User: The target is a bacterial Lcl C-terminal domain-containing protein.

Target sequence: MTERFVENEDGTVTDTATGLVWQQSYHYAETGNYCSWYEANEYIEHLNRVQLGGHADWRLPDRLELQSLYEIAHTFESRGRTYTLHIDPVFEFGYGSCFWTWRSRLSGALGFEFDAGNMHWYPKASFSGTVRAVRGNLNPFLLIQHHETNAHTA

Starting binder sequence: GRHRIEVEAEGLDENTLQDIVLEGLVKEAKERGVTKPYVKDVDFEEEGDTIKMIMEIEIDDDELGRELERILRKVVEEYRRR

Here is the predicted structure of the unmutated complex.
């Protein structure tokens, strides 16, 4: 047993290590489109209106929350191609995508790339990213402890 | 209860300042046996070479919560002097 990640069977996944609940899919997988940071916030509002998983408190994740999902590698097969994933296979995969965080300033916002586990500031309006929504409390106590366990791989 | 914390530093970027502050928060929480220092919001203001971090937290130890701004300002100041 053991699953750190528990499928809730309603489009959400509970991360038992952090107490956070994540969207199982993500914006690009649901829409076929990338989004600006502003469109990412509109997507969050949409998830709250439709009450994904019966909840209306979805938000963009913090960088620490996305980092806590980063794993060294999983190999995944899709449509006759092999992909390398840095996230548990319970999630719809975010191949090659930059995932927006809630962190922003003036014209830029912070995005997380699962390929290398790196973060970069991107233009809010013109850069094309995607979104995996989260709900729950941002607890740096849990996230920093988890992050320290993974420090040698980032 | 809820507490607002403002810290600032010269010559640091936003990620470095946030890391210092959050590590300090976790250290103080551990010393008091507090395991749920929830961060509700983080914002930054820049003027020249100075970055100001504004953080809102929810914490079940209001004595610590009232002291955190002072404690974390000292942590940032000590980092800058290295």
């Amino acid at each position: 047993m053991t699953e750190r990640f528990v499928e809730n069977e309603d489009g959400t996944v509970t991360d038992t290590a952090t107490g956070l609940v994540w969207q199982q899919s993500y914006h690009y997988a649901e829409t076929g489109n990338y989004c600006s940071w502003y469109e990412a916030n509109e997507y969050i509002e949409h998830l709250n209106r439709v009450q994904l998983g019966g909840h209306a408190d979805w938000r963009l994740p913090d960088r620490l929350e996305l980092q806590s999902l980063y794993e060294i590698a999983h190999t995944f097969e899709s449509r006759g191609r092999t992909y390398t994933l840095h996230i548990d296979p319970v999630f719809e995969f975010g191949y090659g995508s930059c995932f927006w965080t809630w962190r922003s300033r003036l014209s830029g916002a912070l995005g997380f790339e699962f390929d290398a586990g790196n973060m970069h500031w991107y233009p809010k309006a013109s850069f094309s990213g995607t979104v995996r929504a989260v709900r729950g409390n941002l607890n740096p106590f849990l996230l920093i402890q988890h992050h320290e366990t993974n420090a040698h791989t980032a | 209860g809820r507490h607002r914390i403002e810290v600032e530093a010269e010559g640091l970027d936003e990620n470095t300042l946030q890391d210092i502050v959050l590590e300090g928060l976790v250290k103080e929480a551990k010393e008091r046996g507090v395991t749920k220092p929830y961060v509700k919001d983080v914002d930054f203001e820049e003027e020249g070479d100075t970055i100001k971090m504004i953080m809102e937290i929810e914490i079940d130890d209001d004595e610590l919560g009232r002291e955190l701004e002072r404690i974390l300002r000292k942590v940032v100041e000590e980092y800058r002097r290295r």

All structures and binding outcomes here come from computational prediction, and none is measured.

The first design changes the binder's E to Q at position 14. True or false: it and the starting binder are predicted to bind about equally?

Expert: False; it is predicted to bind worse. The substitution removes a negative charge from the first helix, but neither binder is placed reliably on the target, so contacts cannot explain the result. The starting binder remains the incumbent, the best design so far.

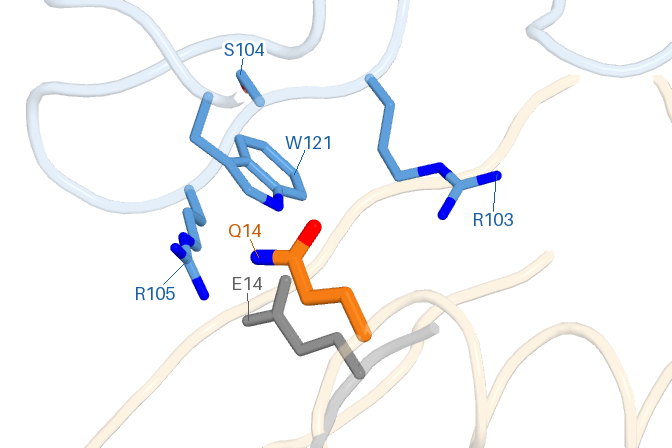
E to Q at position 14 near target R103, R105 and W121, with the old side chain gray, the new one orange and target residues blue. The close-ups each come from a single predicted structure, whose polar contacts are dashed; the text counts only contacts that most of the models share.

User: Does K to F at position 30 make the predicted association less stable?

Expert: Yes, it becomes less stable. An aromatic ring replaces a flexible, charged side chain on the first helix, and the binding position stays uncertain. The incumbent stands.

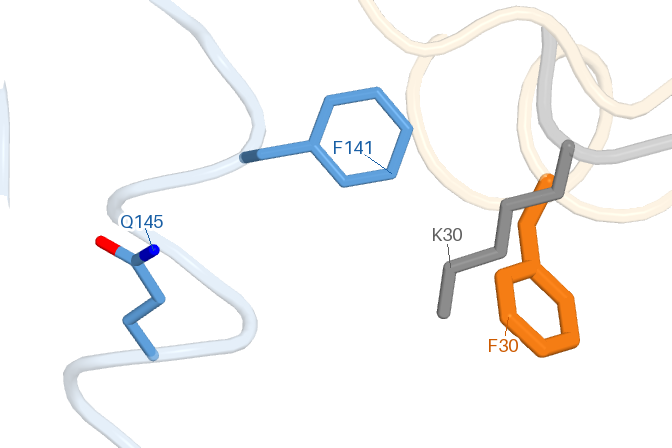
K to F at position 30, with target F141 and Q145.

User: Does R to M at position 32 tend to improve or spoil predicted binding?

Expert: It tends to spoil it and is dropped. This trades a positive charge on the same helix for a hydrophobic side chain, with no dependable contacts to interpret.

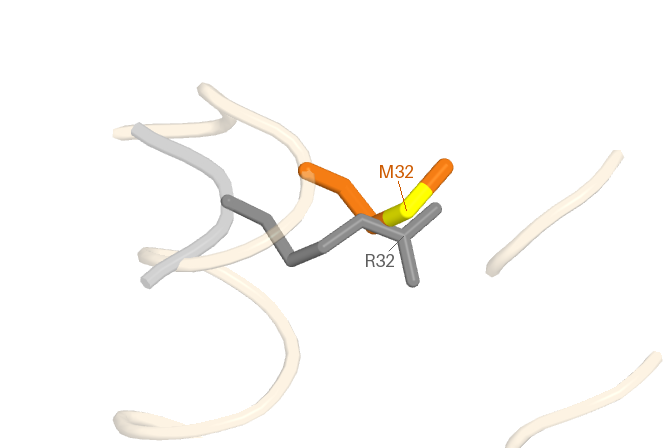
R to M at position 32, with no target residue close enough to draw.

User: Is a design with N to S at position 15 and L to V at position 22 expected to match the incumbent?

Expert: No, it is expected to bind worse, so neither is kept. Both shorten side chains on the first helix. The docking remains unsettled, and their effects cannot be separated.

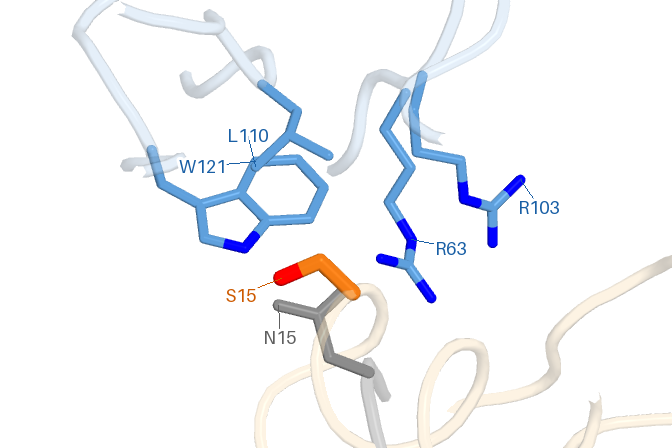
N to S at position 15, with target R63, R103 and W121.

User: Do Q to R at position 18 and K to E at position 40 destabilize the modelled complex?

Expert: Yes, and the pair is dropped. The first helix gains a positive charge and the second strand has one reversed, but no trustworthy interface shows which matters.

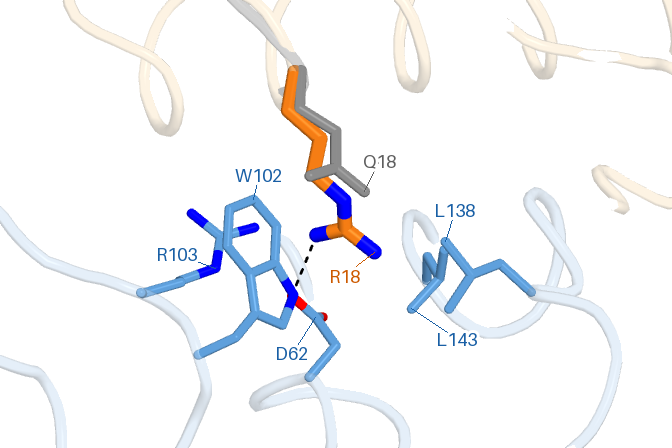
Q to R at position 18 near target D62, W102 and R103, with the old binder laid onto the new pose.

User: Does P to F at position 37 help or harm predicted binding?

Expert: It harms it, so proline stays. Phenylalanine adds bulk and a backbone NH to the second strand, yet the binder still finds no clear site.

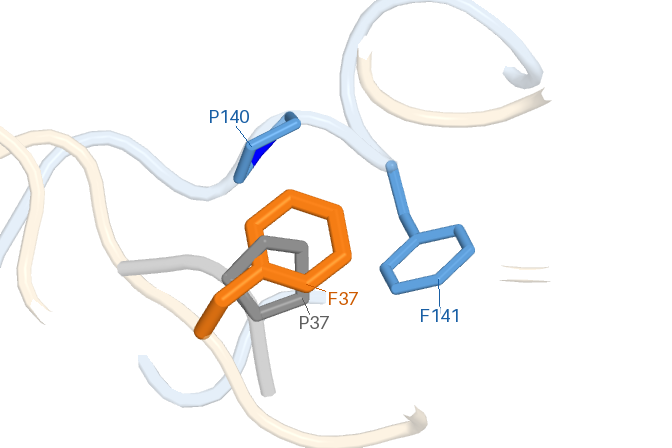
P to F at position 37 near target P140 and F141, with the old binder laid onto the new pose.

User: True or false: E to M at position 23 with Y to N at position 38 leaves predicted binding about the same?

Expert: False; it is worse, and neither is retained. The first helix loses a charge and the second strand an aromatic ring. With the placement unresolved, I cannot blame either alone.

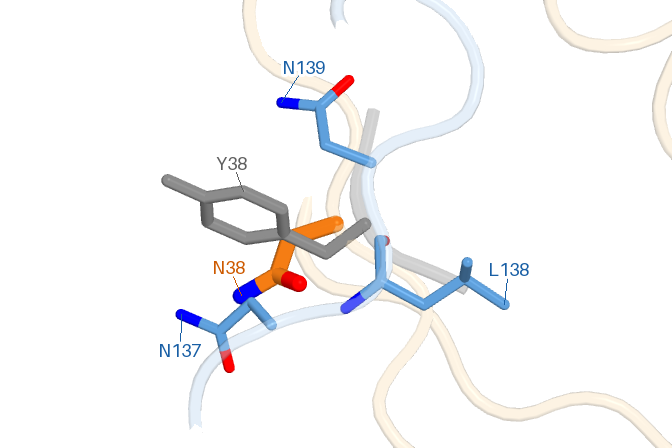
Y to N at position 38, with target N137, L138 and N139.

User: Is the computed association less stable with V to I at position 26?

Expert: Yes, so valine stays. Isoleucine adds only a methylene group to the first helix, and the model is too unsure of the arrangement to show why that hurts.

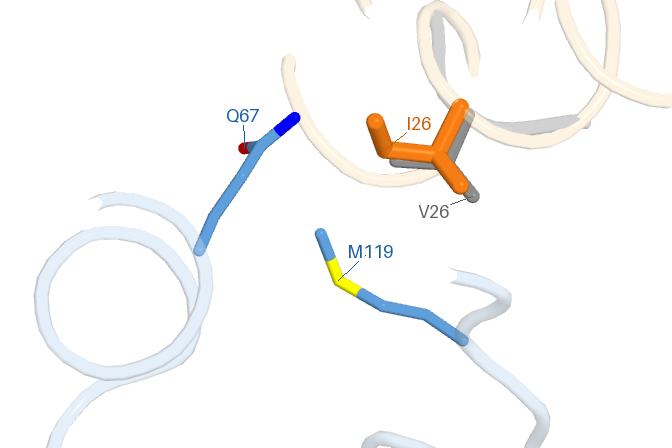
V to I at position 26 near target Q67 and M119, with the old binder laid onto the new pose.

User: Do D to Q at position 19 and E to Q at position 23 improve or spoil predicted binding?

Expert: They improve it greatly, and this design becomes the incumbent. The binder now has a well-defined position, where both glutamines, a turn apart on the first helix, graze target I144. Such light contacts hardly explain the gain. Neutral amides may be easier than carboxylates to place beside a hydrophobic surface, but neither substitution can be credited alone.

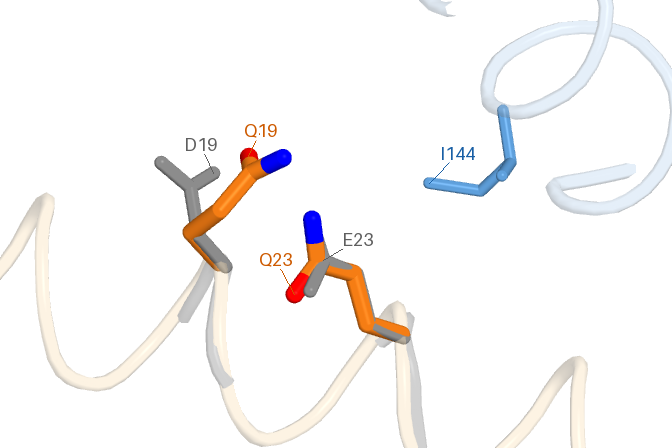
D to Q at position 19 and E to Q at position 23 near target I144, with the old binder laid onto the new pose.

User: True or false: E to D at position 56 is predicted to bind about as well as the new incumbent?

Expert: True, so the incumbent stays. Neither acid, on the third strand, makes a lasting contact with the target. Elsewhere, binder P37 stops resting against target F141, at no evident cost.

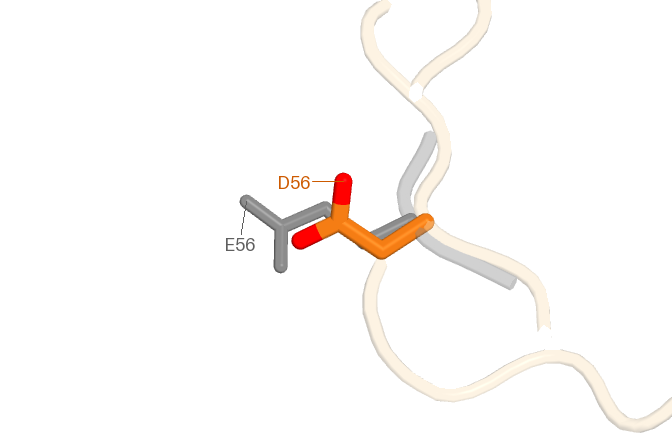
E to D at position 56, with no target residue close enough to draw.

User: Does D to S at position 41 make the predicted association less stable?

Expert: No, it becomes far more stable, and the substitution is carried forward. On the second strand, the aspartate lies against target W102 and forms a salt bridge with target R103, but it also sits close to the negatively charged target D62. Serine keeps the W102 contact and gives up both charge interactions. Relief from the repulsion probably outweighs the lost bridge: a salt bridge must be judged along with its neighbors.

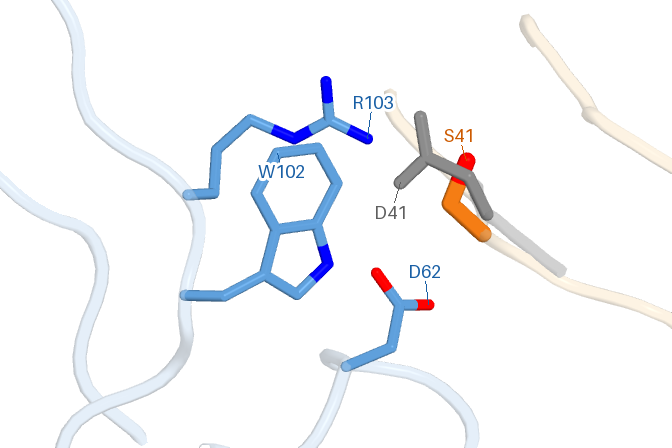
D to S at position 41, with target D62, W102 and R103.

User: Does D to Q at position 43 help or harm modelled binding?

Expert: It harms it severely and is dropped. This aspartate, further along the same strand, nestles against target R103 and forms salt bridges with it and target R105. With glutamine, the binder loses its defined placement. The negative charge is likely needed here, where it faces arginines without the repulsion seen at position 41.

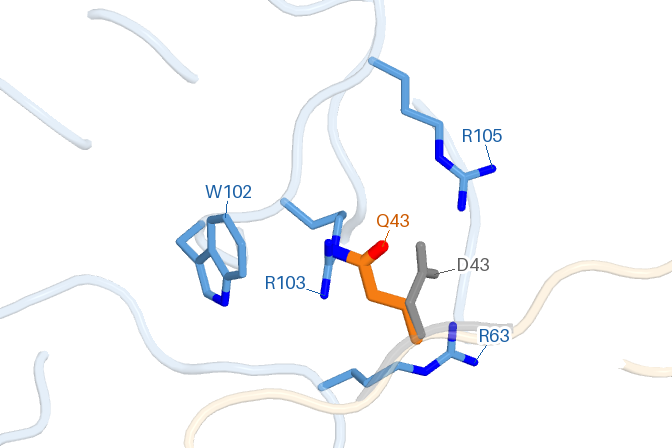
D to Q at position 43 near target R103 and R105, with the variant laid onto the earlier design's pose.

User: Is N to D at position 15 expected to bind about as well as the incumbent?

Expert: No, it is expected to bind far worse, so asparagine stays. It only brushes target Q67, yet with aspartate the docking becomes uncertain. The two have nearly the same shape, which suggests that the added charge is unwelcome, though that faint contact does not show why.

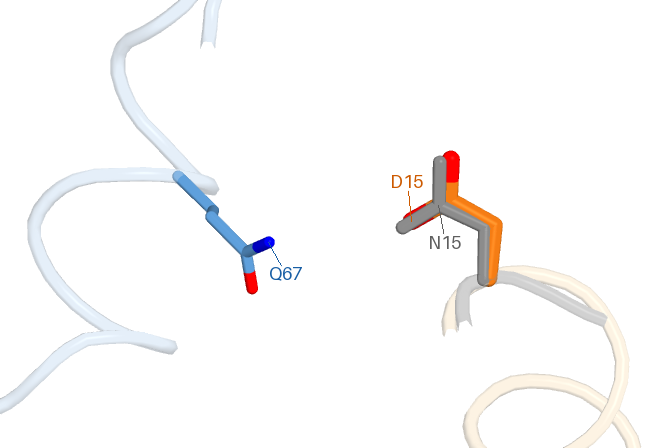
N to D at position 15 near target Q67, with the variant laid onto the earlier design's pose.

User: Does P to L at position 37 destabilize the computed complex?

Expert: No, it stabilizes it, giving a new incumbent. Proline touches target F141, while leucine fits against both F141 and target P140, plausibly covering more of this hydrophobic patch. Phenylalanine here fares worse in the starting binder, so hydrophobicity alone seems insufficient; shape or the other substitutions may matter too.

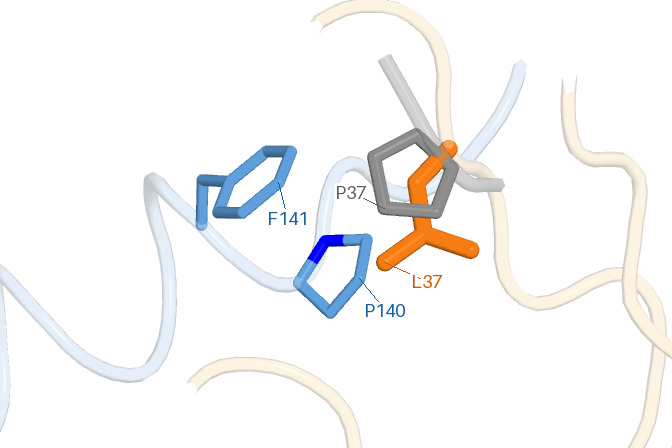
P to L at position 37, with target P140 and F141.

User: Does V to W at position 34 improve or spoil predicted binding?

Expert: It spoils it, and valine stays. In this loop, valine just reaches target F141, whereas tryptophan presses against it. Binder V42 also gains a backbone hydrogen bond to target R103. These added contacts do not explain the decline, though the large ring might strain the loop.

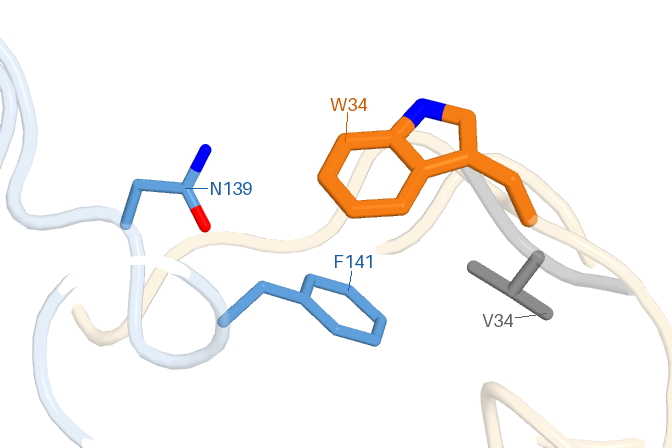
V to W at position 34, with target N139 and F141.

User: True or false: E to Y at position 14 with K to G at position 30 is predicted to match the incumbent?

Expert: False; it is far worse, and both are dropped. Binder E14 forms a salt bridge with target R63, while tyrosine finds no steady partner. Binder K30 lies along target F141, which glycine scarcely reaches, and glycine also tends to weaken helices. Elsewhere, binder Q18 gains contact with target L64, but binder D43 loses its bridge to target R105. Any of these losses could contribute.

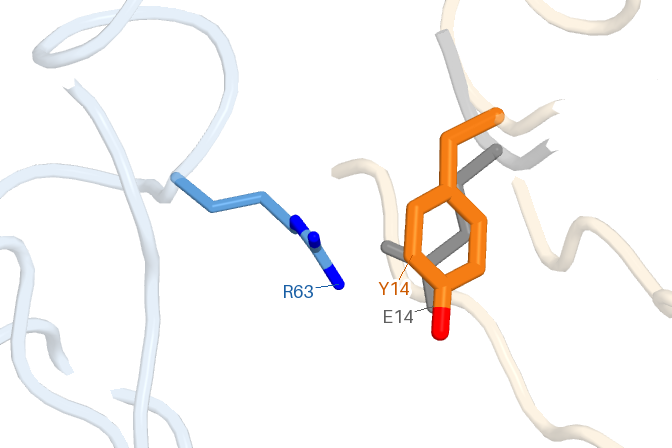
E to Y at position 14, with target R63.

User: Does V to I at position 39 make the modelled association less stable?

Expert: No, stability is about the same, and the incumbent stands. Both residues sit against target L64, L138 and P140 and form a backbone-to-backbone hydrogen bond with L138. Both are branched hydrophobic residues suited to a strand, so the extra methylene seems tolerated without adding anything.

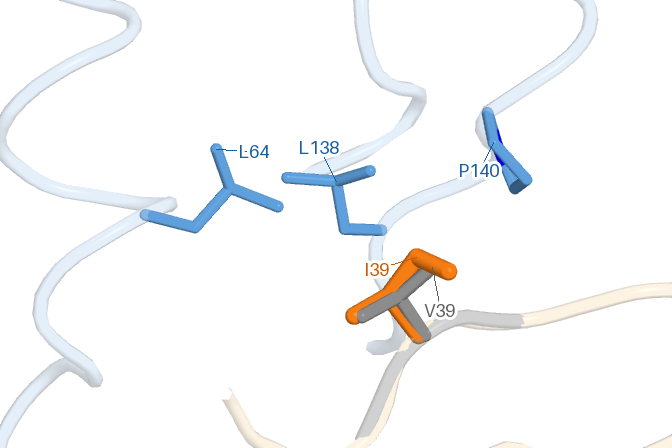
V to I at position 39, with target L64, L138 and P140.

User: Does L to V at position 22, on its own, help or harm predicted binding?

Expert: It harms it greatly, so leucine stays. Leucine reaches from the first helix to target L64. Valine loses that contact and only skims target P140 and I144, while binder V39 loses its packing against target L138. The shorter side chain probably loosens the whole hydrophobic cluster.

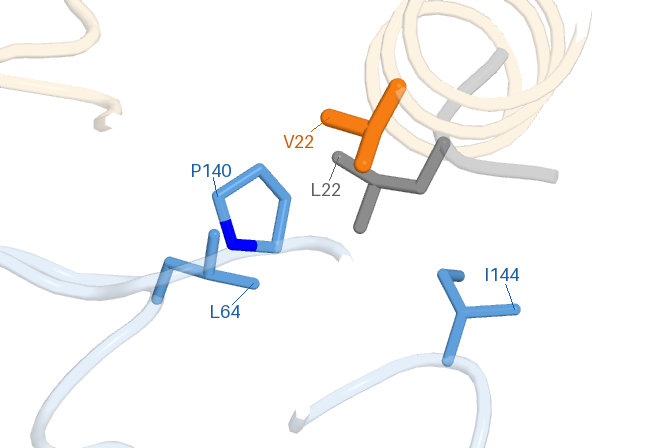
L to V at position 22, with target L64, P140 and I144.

User: Which design is best overall, and what does this target want from a binder?

Expert: The best carries D to Q at position 19, E to Q at position 23, P to L at position 37 and D to S at position 41. It is predicted to bind far better than the start, with a confidently modelled interface.

Final binder sequence: GRHRIEVEAEGLDENTLQQIVLQGLVKEAKERGVTKLYVKSVDFEEEGDTIKMIMEIEIDDDELGRELERILRKVVEEYRRR

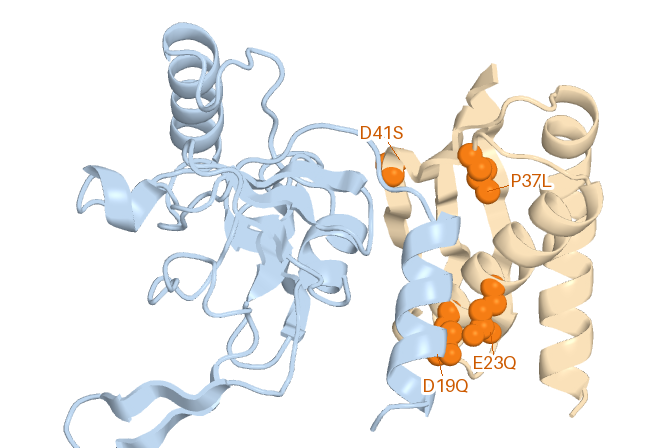
The whole final complex, with the target pale blue, the binder pale orange and side chains that differ from the start as orange spheres.

The predictions favor a first helix and second strand that together cover the target's hydrophobic L64, L138, P140, F141 and I144. Binder L22, V26, A29, K30, L37 and V39 supply that surface, with leucine preferred at 22 and 37, and valine or isoleucine at 39. The strand also makes backbone hydrogen bonds, from binder V39, V42 and F44 to target L138, D62 and R105 respectively.

Around this core, they favor acids at binder position 43, facing target R103 and R105, and probably at 14, facing target R63. Neutral polar residues suit the rest: serine at 41, asparagine at 15 and the glutamine pair at 19 and 23. They disfavor an acid at 15 or 41, neutralizing 43, shortening 22 to valine, and placing tryptophan at 34 despite its extra contact.